# A minibinder against a Lentzea DUF4365 domain-containing protein

The starting design is an 85-residue minibinder that lays a helix across the helices and loops of its target, a DUF4365 domain-containing protein from Lentzea. A second helix and two strands meet the target's strands and neighbouring loops.

Target sequence: MSEPAELAREYVRALATAAGLHVSACDAARDGVDFGFRFPSAVFPAVEARVVWTAKPRGDGEDAEWIYDGLDEVCFNRLAGRDFTVPRFLFLLVLPPDRAYLSFQSDGMVLRHLGYFHPMGDEVPVSAPDRSRCRTVQLSLARVLTGASLRELLRSVR

Starting design: SVSLEDAPFFFIFAGPNGISNMSIAELVVILKFAIKFLKIQGEDELAEIVQDSLDRLLEFAKENGLDDDDEIPVRVVSDDDDDDQ

Structure prediction before any mutation:
Amino acid sequence: MSEPAELAREYVRALATAAGLHVSACDAARDGVDFGFRFPSAVFPAVEARVVWTAKPRGDGEDAEWIYDGLDEVCFNRLAGRDFTVPRFLFLLVLPPDRAYLSFQSDGMVLRHLGYFHPMGDEVPVSAPDRSRCRTVQLSLARVLTGASLRELLRSVR
Amino acid sequence: SVSLEDAPFFFIFAGPNGISNMSIAELVVILKFAIKFLKIQGEDELAEIVQDSLDRLLEFAKENGLDDDDEIPVRVVSDDDDDDQ
């Protein structure tokens, strides 16, 4: 298991915990997702997410999107659509090898957001999925993964 | 006091219309992650600078009686604009 993938999952779990959420660990190979999230006081609402990462996001500046193409069709189908007990999301962590996510100013530190989320409910599962092929997911740069947005994902579920 | 040297500014930049306040707990998560990531990249000097910033944040929180879920202001800066607005 790669160290960046473990770091990305560690970050997501820590962020959700700091947001006051209960985090259930899952086995992505078996379950299709890495985590489930809920408020500590109730079993529902709940959401689930798979955490992926990239060092070199491919983006379209005009459309303000990151493009992730690392999901094989089987993994994609374990997220796509509305046939799951709870809504599923793709969480993308951008872990660049350079220092572009950090800068220092006289009055503080400037950090770029490392995480983004994409709701998978409107994605259409692939018929006859093939692990040798991948599906592209486009993540809006406006969907920043923060403690606040994690709580909002839960609030927006019925 | 309004002294800039005493200002507790730790700023997060988020592209369009970002977050204006952030909890102590979330900032700690972000700073600890940055330290760990920089060390893995072999950037021990930068990691120490970020550690010093984390120490300043925690000291500020202690001096002002702030809890983990208390929020502090975070400046939002545009990637492409040096906007004086």

All structures and effects described here come from computation, and none was measured experimentally.

On the binder's first helix, A25, V29, F33 and F37 cover a largely nonpolar target surface that includes L7, Y11, A14, A18, L95 and Y101. Binder E26 hydrogen-bonds to the backbone of target G147, while binder F13, on the first strand, rests against target L111. Salt bridges join binder K36, R75 and D79 to target E10, D107 and R112, respectively.

Each step changes the template, meaning the best design so far, and is compared with it.

## Step 1: F9W, A14R and F33L

Together, F9W, A14R and F33L make the design less likely to bind, by the model. On the first strand, R14 gains a backbone hydrogen bond with target L111 and touches V110, but brings its positive charge close to target R112. Binder L33 loses the phenylalanine's contact with target L95, and loop position 9 remains peripheral. Repulsion and lost packing may both contribute. The template is unchanged.

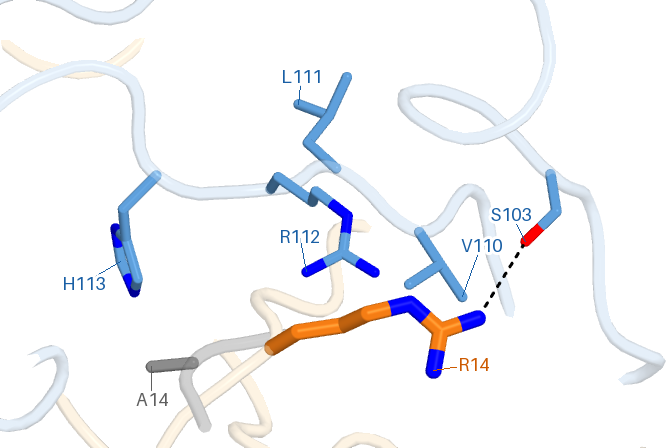
A14R near target V110, L111 and R112, with the old side chain gray, the new one orange and target residues blue. Here and below, any dashes link polar atoms that lie close in one sampled model; the text follows the consensus of the predictions, so the two can differ.

## Step 2: F11Y

The model rates F11Y as less likely to bind. Binder F11, on the first strand, only grazes target M109, whereas the tyrosine lies against it and forms a backbone hydrogen bond. Elsewhere, the salt bridge from binder R75 to target D107 disappears, which may outweigh the local gain. The change is dropped.

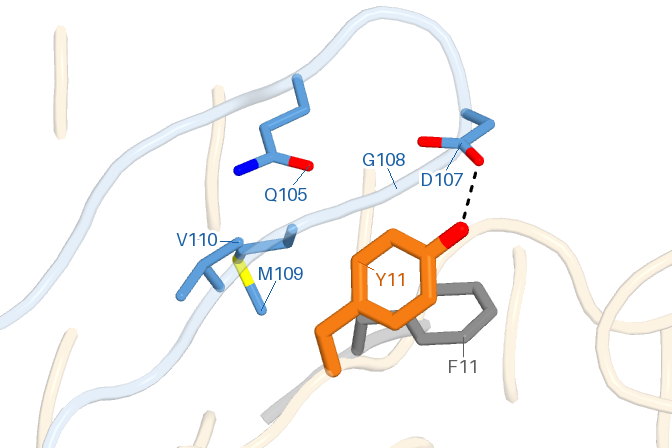
F11Y beside target D107, G108 and M109.

## Step 3: A34Q

With A34Q, the modelled likelihood of binding stays about the same. The longer side chain reaches from the first helix to target Y101, which alanine hardly touches, and binder F11 settles against target M109. These added contacts bring no evident benefit, so the template keeps alanine.

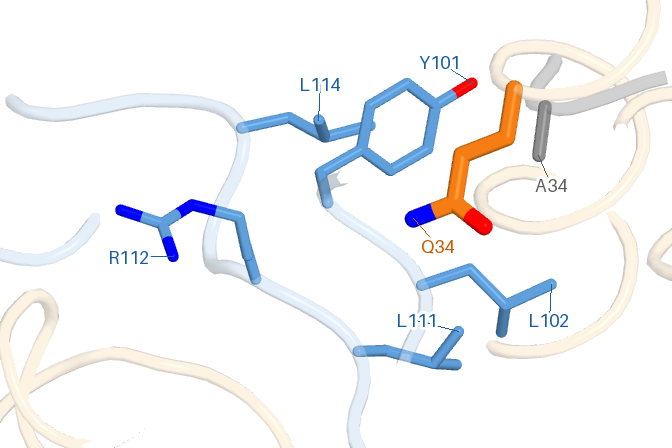
A34Q near target Y101, L102 and L111.

## Step 4: E26N

E26N is far less likely to bind, by the model, and no reliable complex is predicted. Binder E26 lies against target L15 and hydrogen-bonds to the backbone of G147, at the start of a target helix. Exposed backbone NH groups at such sites suit a carboxylate, and the shorter, neutral asparagine probably cannot substitute. Glutamate stays.

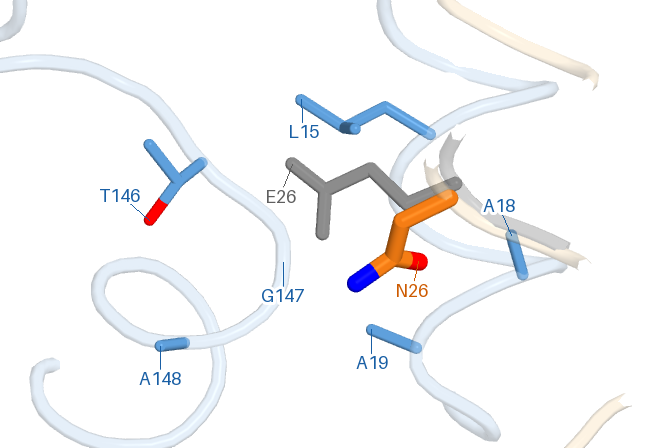
E26N laid onto the earlier design's pose, near target L15, T146 and G147.

## Step 5: L31K, Q41F and L46M

Combining L31K, Q41F and L46M leaves the design far less likely to bind in the model, with no dependable placement on the target. In the template, L31 and Q41 on the first helix lie near target L111 and against P97, respectively, while L46 on the second helix meets target R99. Lysine in a nonpolar setting or a bulky ring at the target loop could be responsible, but the effects cannot be separated. None is kept.

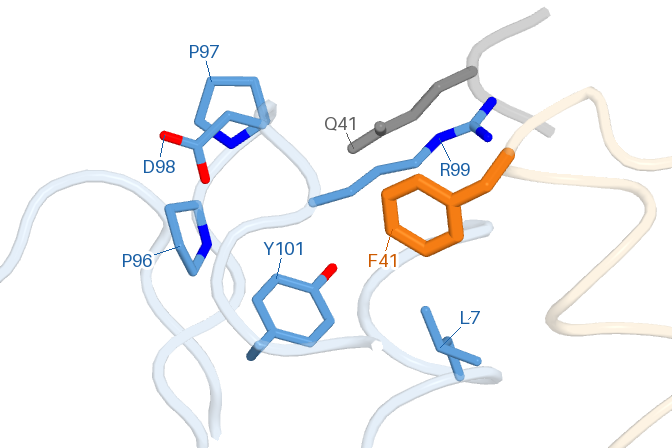
Q41F by target P96, P97, D98 and R99.

## Step 6: V29K

By the model, V29K makes binding far less likely. Binder V29 fits against Y11 and A14 on a target helix, and the lysine variant has no trustworthy pose. A long, charged side chain is presumably hard to accommodate in this close, nonpolar contact. Valine is retained.

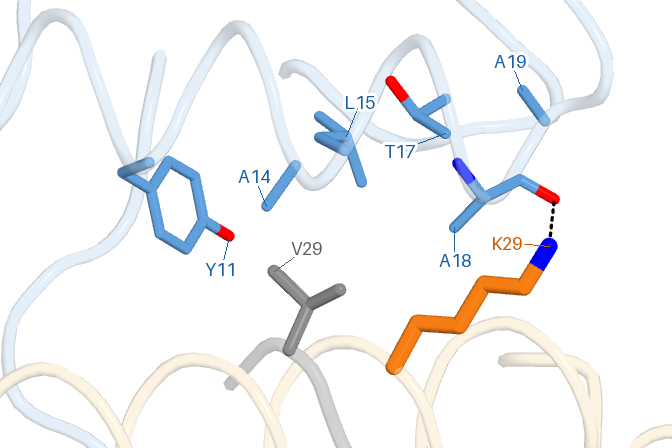
V29K facing target Y11, A14, L15 and A18.

## Step 7: I19M, E26T and V29L

The variant carrying I19M, E26T and V29L is far less likely to bind, according to the model, which cannot place it with confidence. Binder I19 is a loop residue without a consistent target contact. Threonine lacks the reach and charge that E26 offers target G147, and leucine may crowd target Y11 and A14. Step 4 suggests that losing the glutamate could suffice, though no change is isolated here. The template stands.

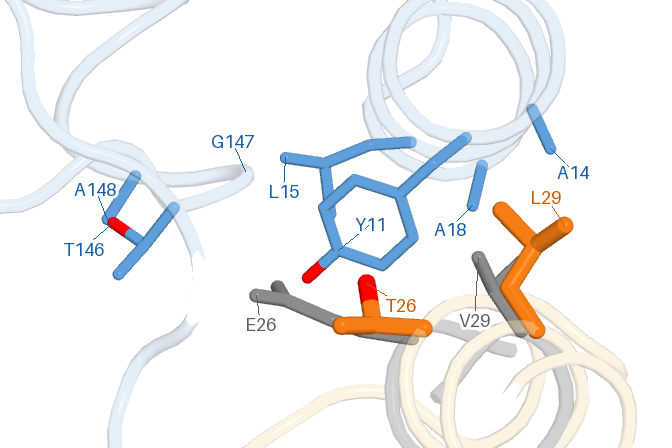
E26T and V29L laid onto the earlier design's pose, near target Y11, A14, L15 and G147.

## Step 8: F33L

On its own, F33L is far less likely to bind, by the model, and yields no convincing complex. The ring of binder F33 spans target L7, Y11 and L95, a patch that leucine probably covers less fully. The same change is less damaging alongside the others in step 1, for reasons the contacts do not establish. Phenylalanine stays.

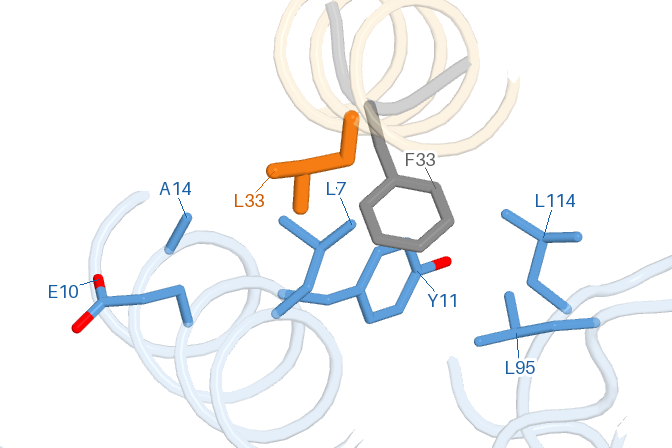
F33L among target L7, Y11, L95 and L114.

## Step 9: F9S, F10L and L31M

F9S, F10L and L31M together give a design that the model finds less likely to bind. Before and after, these positions make only glancing contact around the target strand containing M109. The binder nevertheless shifts, and its D79 loses the salt bridge to target R112. The original residues may help hold the binder in position, and all are retained.

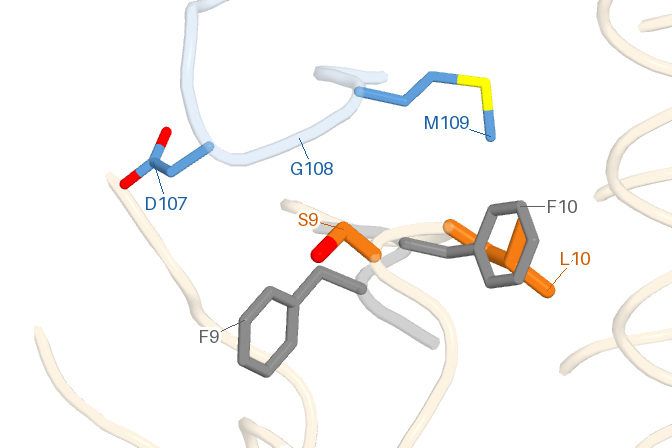
F10L and F9S alongside target D107, G108 and M109.

## Step 10: F13W, Q41K and R75L

With F13W, Q41K and R75L, binding becomes far less likely in the model, and the pose is unresolved. Tryptophan enlarges the ring that meets target L111, lysine puts a charge beside target P97, and leucine on the fourth strand cannot form a salt bridge with target D107. Any of these could contribute, and the set is discarded.

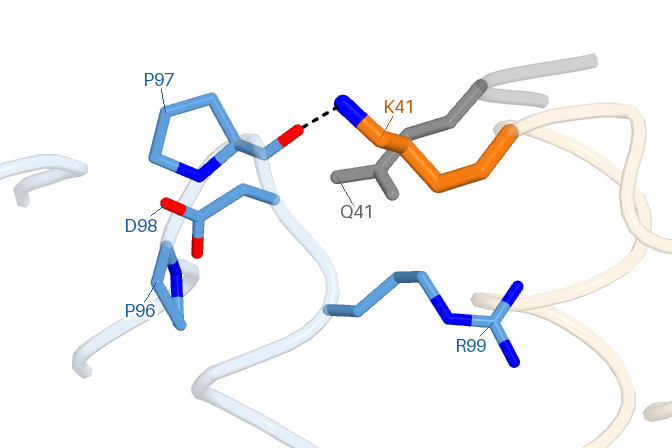
Q41K near target P96, P97, D98 and R99.

## Step 11: A14F

A14F is less likely to bind, by the model. Binder A14 only brushes target H113, whereas phenylalanine lies against target V110 and R112 and makes hydrogen bonds through its backbone to L111 and H113. Binder F11 and I40 also gain contacts. These gains do not explain the decline, although a large side chain may be awkward here, as with arginine in step 1. The change is not adopted.

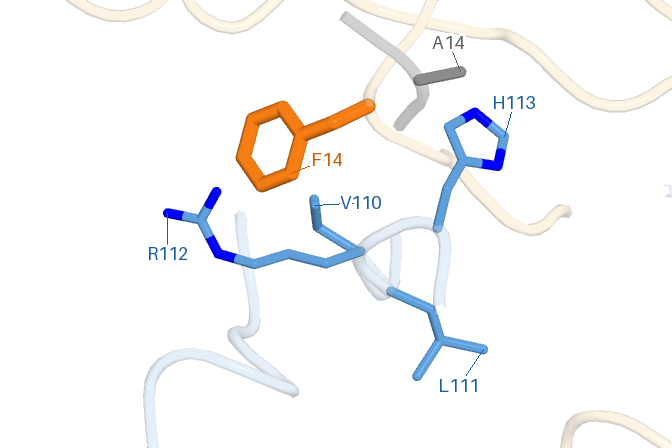
A14F next to target V110, L111, R112 and H113.

## Step 12: F11Y, F13L and R75L

The model judges the combination of F11Y, F13L and R75L less likely to bind. Binder Y11 meets target M109 and binder L13 preserves the contact with target L111, but L75 has no stable partner. The salt bridge to target D107 is lost, as in step 2, making it a plausible shared cause, though F11Y is also common to both. The template is unchanged.

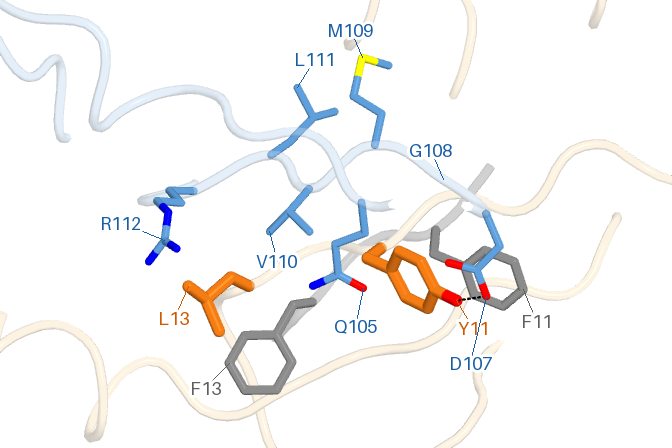
F13L and F11Y along target D107, M109, V110 and L111.

## Step 13: F10H, F11M and A34I

After F10H, F11M and A34I, the design is about as likely to bind as before, by the model. All three positions move beyond marginal contact: H10 hydrogen-bonds to the backbone of target D107, M11 reaches target L111, and I34 meets target Y101 and L111. Binder L46 also picks up target F104. The extra contacts produce no net gain, and the changes are set aside.

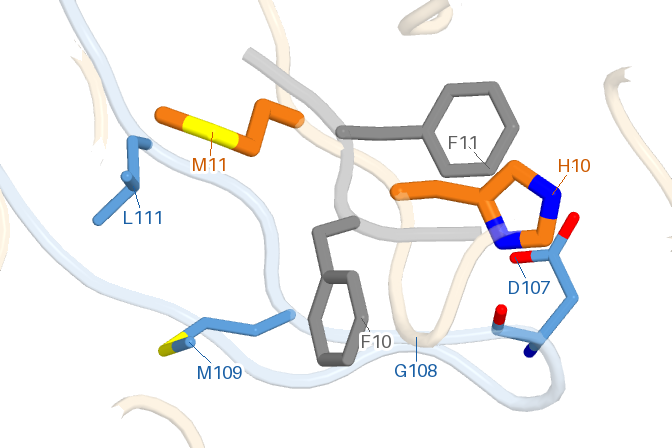
F10H and F11M near target D107, M109 and L111.

## Step 14: L38I

L38I leaves the predicted likelihood of binding essentially unchanged. On the first helix, a faint contact with target Y101 gives way to a firmer one with target L102, and binder L46 gains target F104. The position appears to tolerate either nonpolar isomer, and leucine remains.

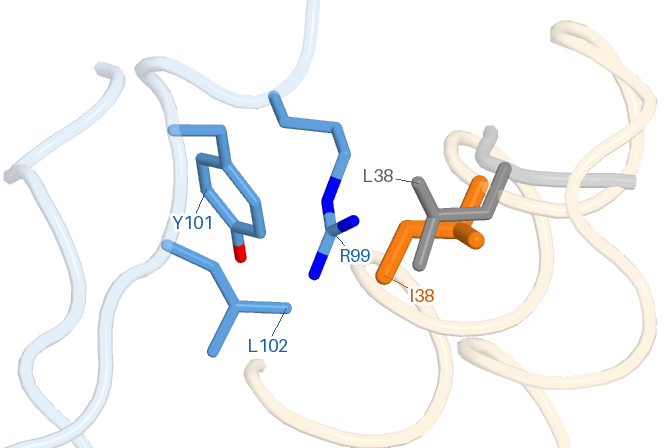
L38I beside target R99, Y101 and L102.

## Step 15: I30L

For I30L, the model indicates that binding is less likely. Leucine on the first helix sits against target Y11, which isoleucine scarcely reaches, and binder F11 gains contact with target M109. The contacts offer no explanation for the decline. Isoleucine is kept.

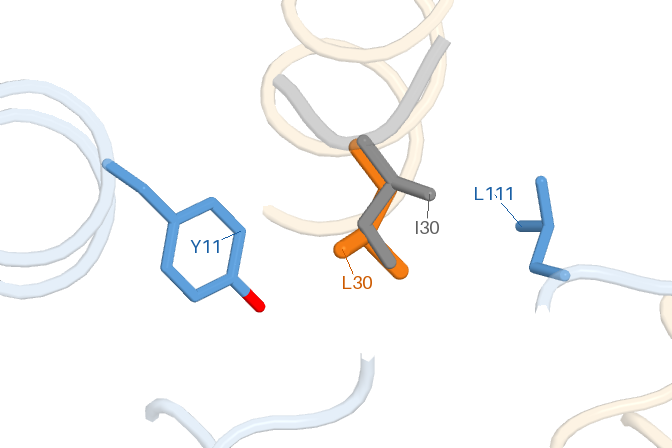
I30L near target Y11 and L111.

## Step 16: F10H, F37L and S53H

Together, F10H, F37L and S53H make the design far more likely to bind, by the model. Binder H10 forms a backbone hydrogen bond with target M109, pairing the two strands. On the second helix, H53 lies against M109, which serine hardly reaches. Binder L37 keeps target L95 and Y101 but gives up L7 and P96, while binder L38 and Q41 gain hydrogen bonds involving target Y101 and D98, respectively.

The smaller residue at 37 may let the helix settle closer to this target loop. No single change can be credited, however, and F10H also appears in the neutral step 13. This design becomes the template.

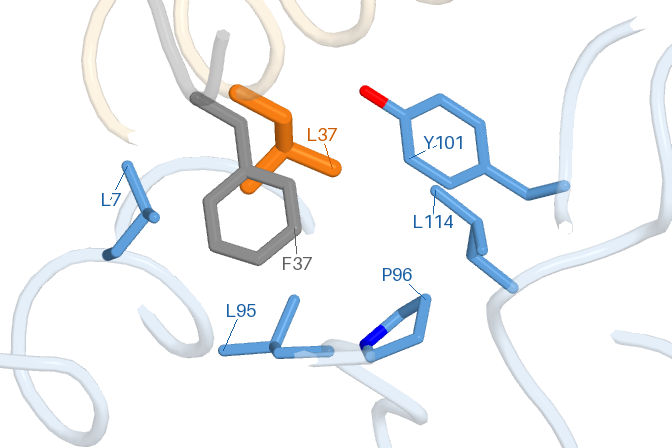
F37L among target L7, L95, P96 and Y101.

## Step 17: E26K

E26K makes the new template far less likely to bind in the model, leaving no credible pose. Binder E26 contacts target L15 and T146 and still hydrogen-bonds to the backbone of G147. Lysine reverses the charge and cannot accept that bond. With the asparagine and threonine variants, this points to a need for a carboxylate with sufficient reach. Glutamate is retained.

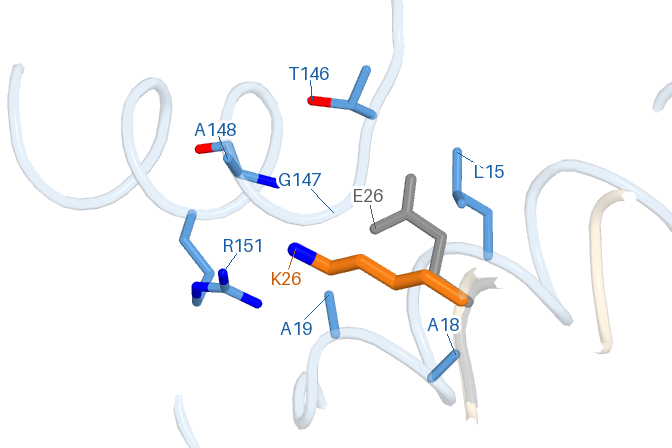
E26K laid onto the earlier design's pose, near target L15, T146, G147 and R151.

## Step 18: A14V

With A14V, the design is more likely to bind, by the model. Like alanine in this template, valine forms a backbone hydrogen bond with target L111 and touches R112. Binder H10 adds a backbone bond with target D107 and binder P16 reaches target A142, while binder I12 and L38 lose contact with target D107 and L102, respectively.

Valine favours strand geometry and may steady the pairing without the bulk of phenylalanine or arginine, although those were tried on the earlier template. The change is carried forward.

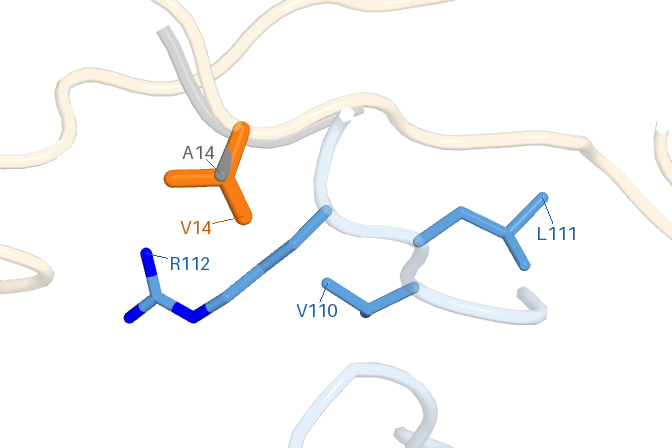
A14V beside target V110, L111 and R112.

## The final design

The best design carries F10H, A14V, F37L and S53H. By the model, it is far more likely to bind than the starting design, and its interface is predicted with confidence.

Final sequence: SVSLEDAPFHFIFVGPNGISNMSIAELVVILKFAIKLLKIQGEDELAEIVQDHLDRLLEFAKENGLDDDDEIPVRVVSDDDDDDQ

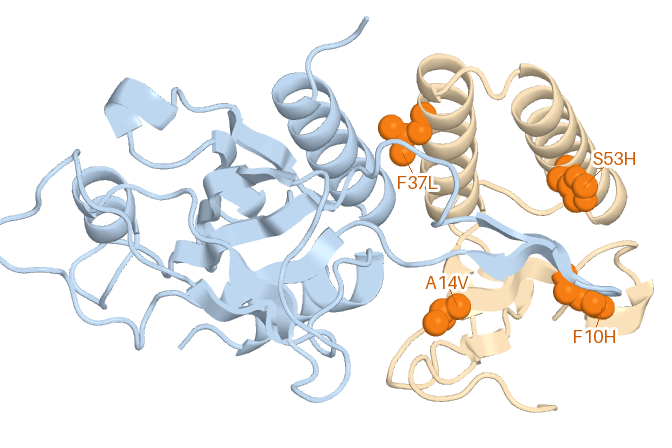
The final complex, with the target pale blue, the binder pale orange and side chains that differ from the start shown as orange spheres.

## What the predictions favour for this target

On the binder's first helix, the predictions favour glutamate at 26 for the backbone of target G147, a compact nonpolar residue at 29 against target Y11 and A14, and phenylalanine at 33 across target L7, Y11, L95 and L114. Binder Q41 supplies hydrogen bonds to the target backbone at P96 and D98.

The first strand should pair with the target backbone from D107 to L111 through binder positions 10, 12 and 14, with small, branched valine preferred at 14. Histidine at 10, leucine at 37 and histidine at 53 are supported as a group. Binder L46, I49, V50 and H53 cover the nonpolar patch of target L102, F104 and M109, and the salt bridges from binder R75 and D79 to target D107 and R112 appear worth preserving.

The predictions argue against replacing binder E26, putting lysine at 29, shrinking F33 to leucine, or placing a bulky or positive residue at 14 beside target R112. Added contact alone is a poor guide, since several changes touch more of the target without improving predicted binding.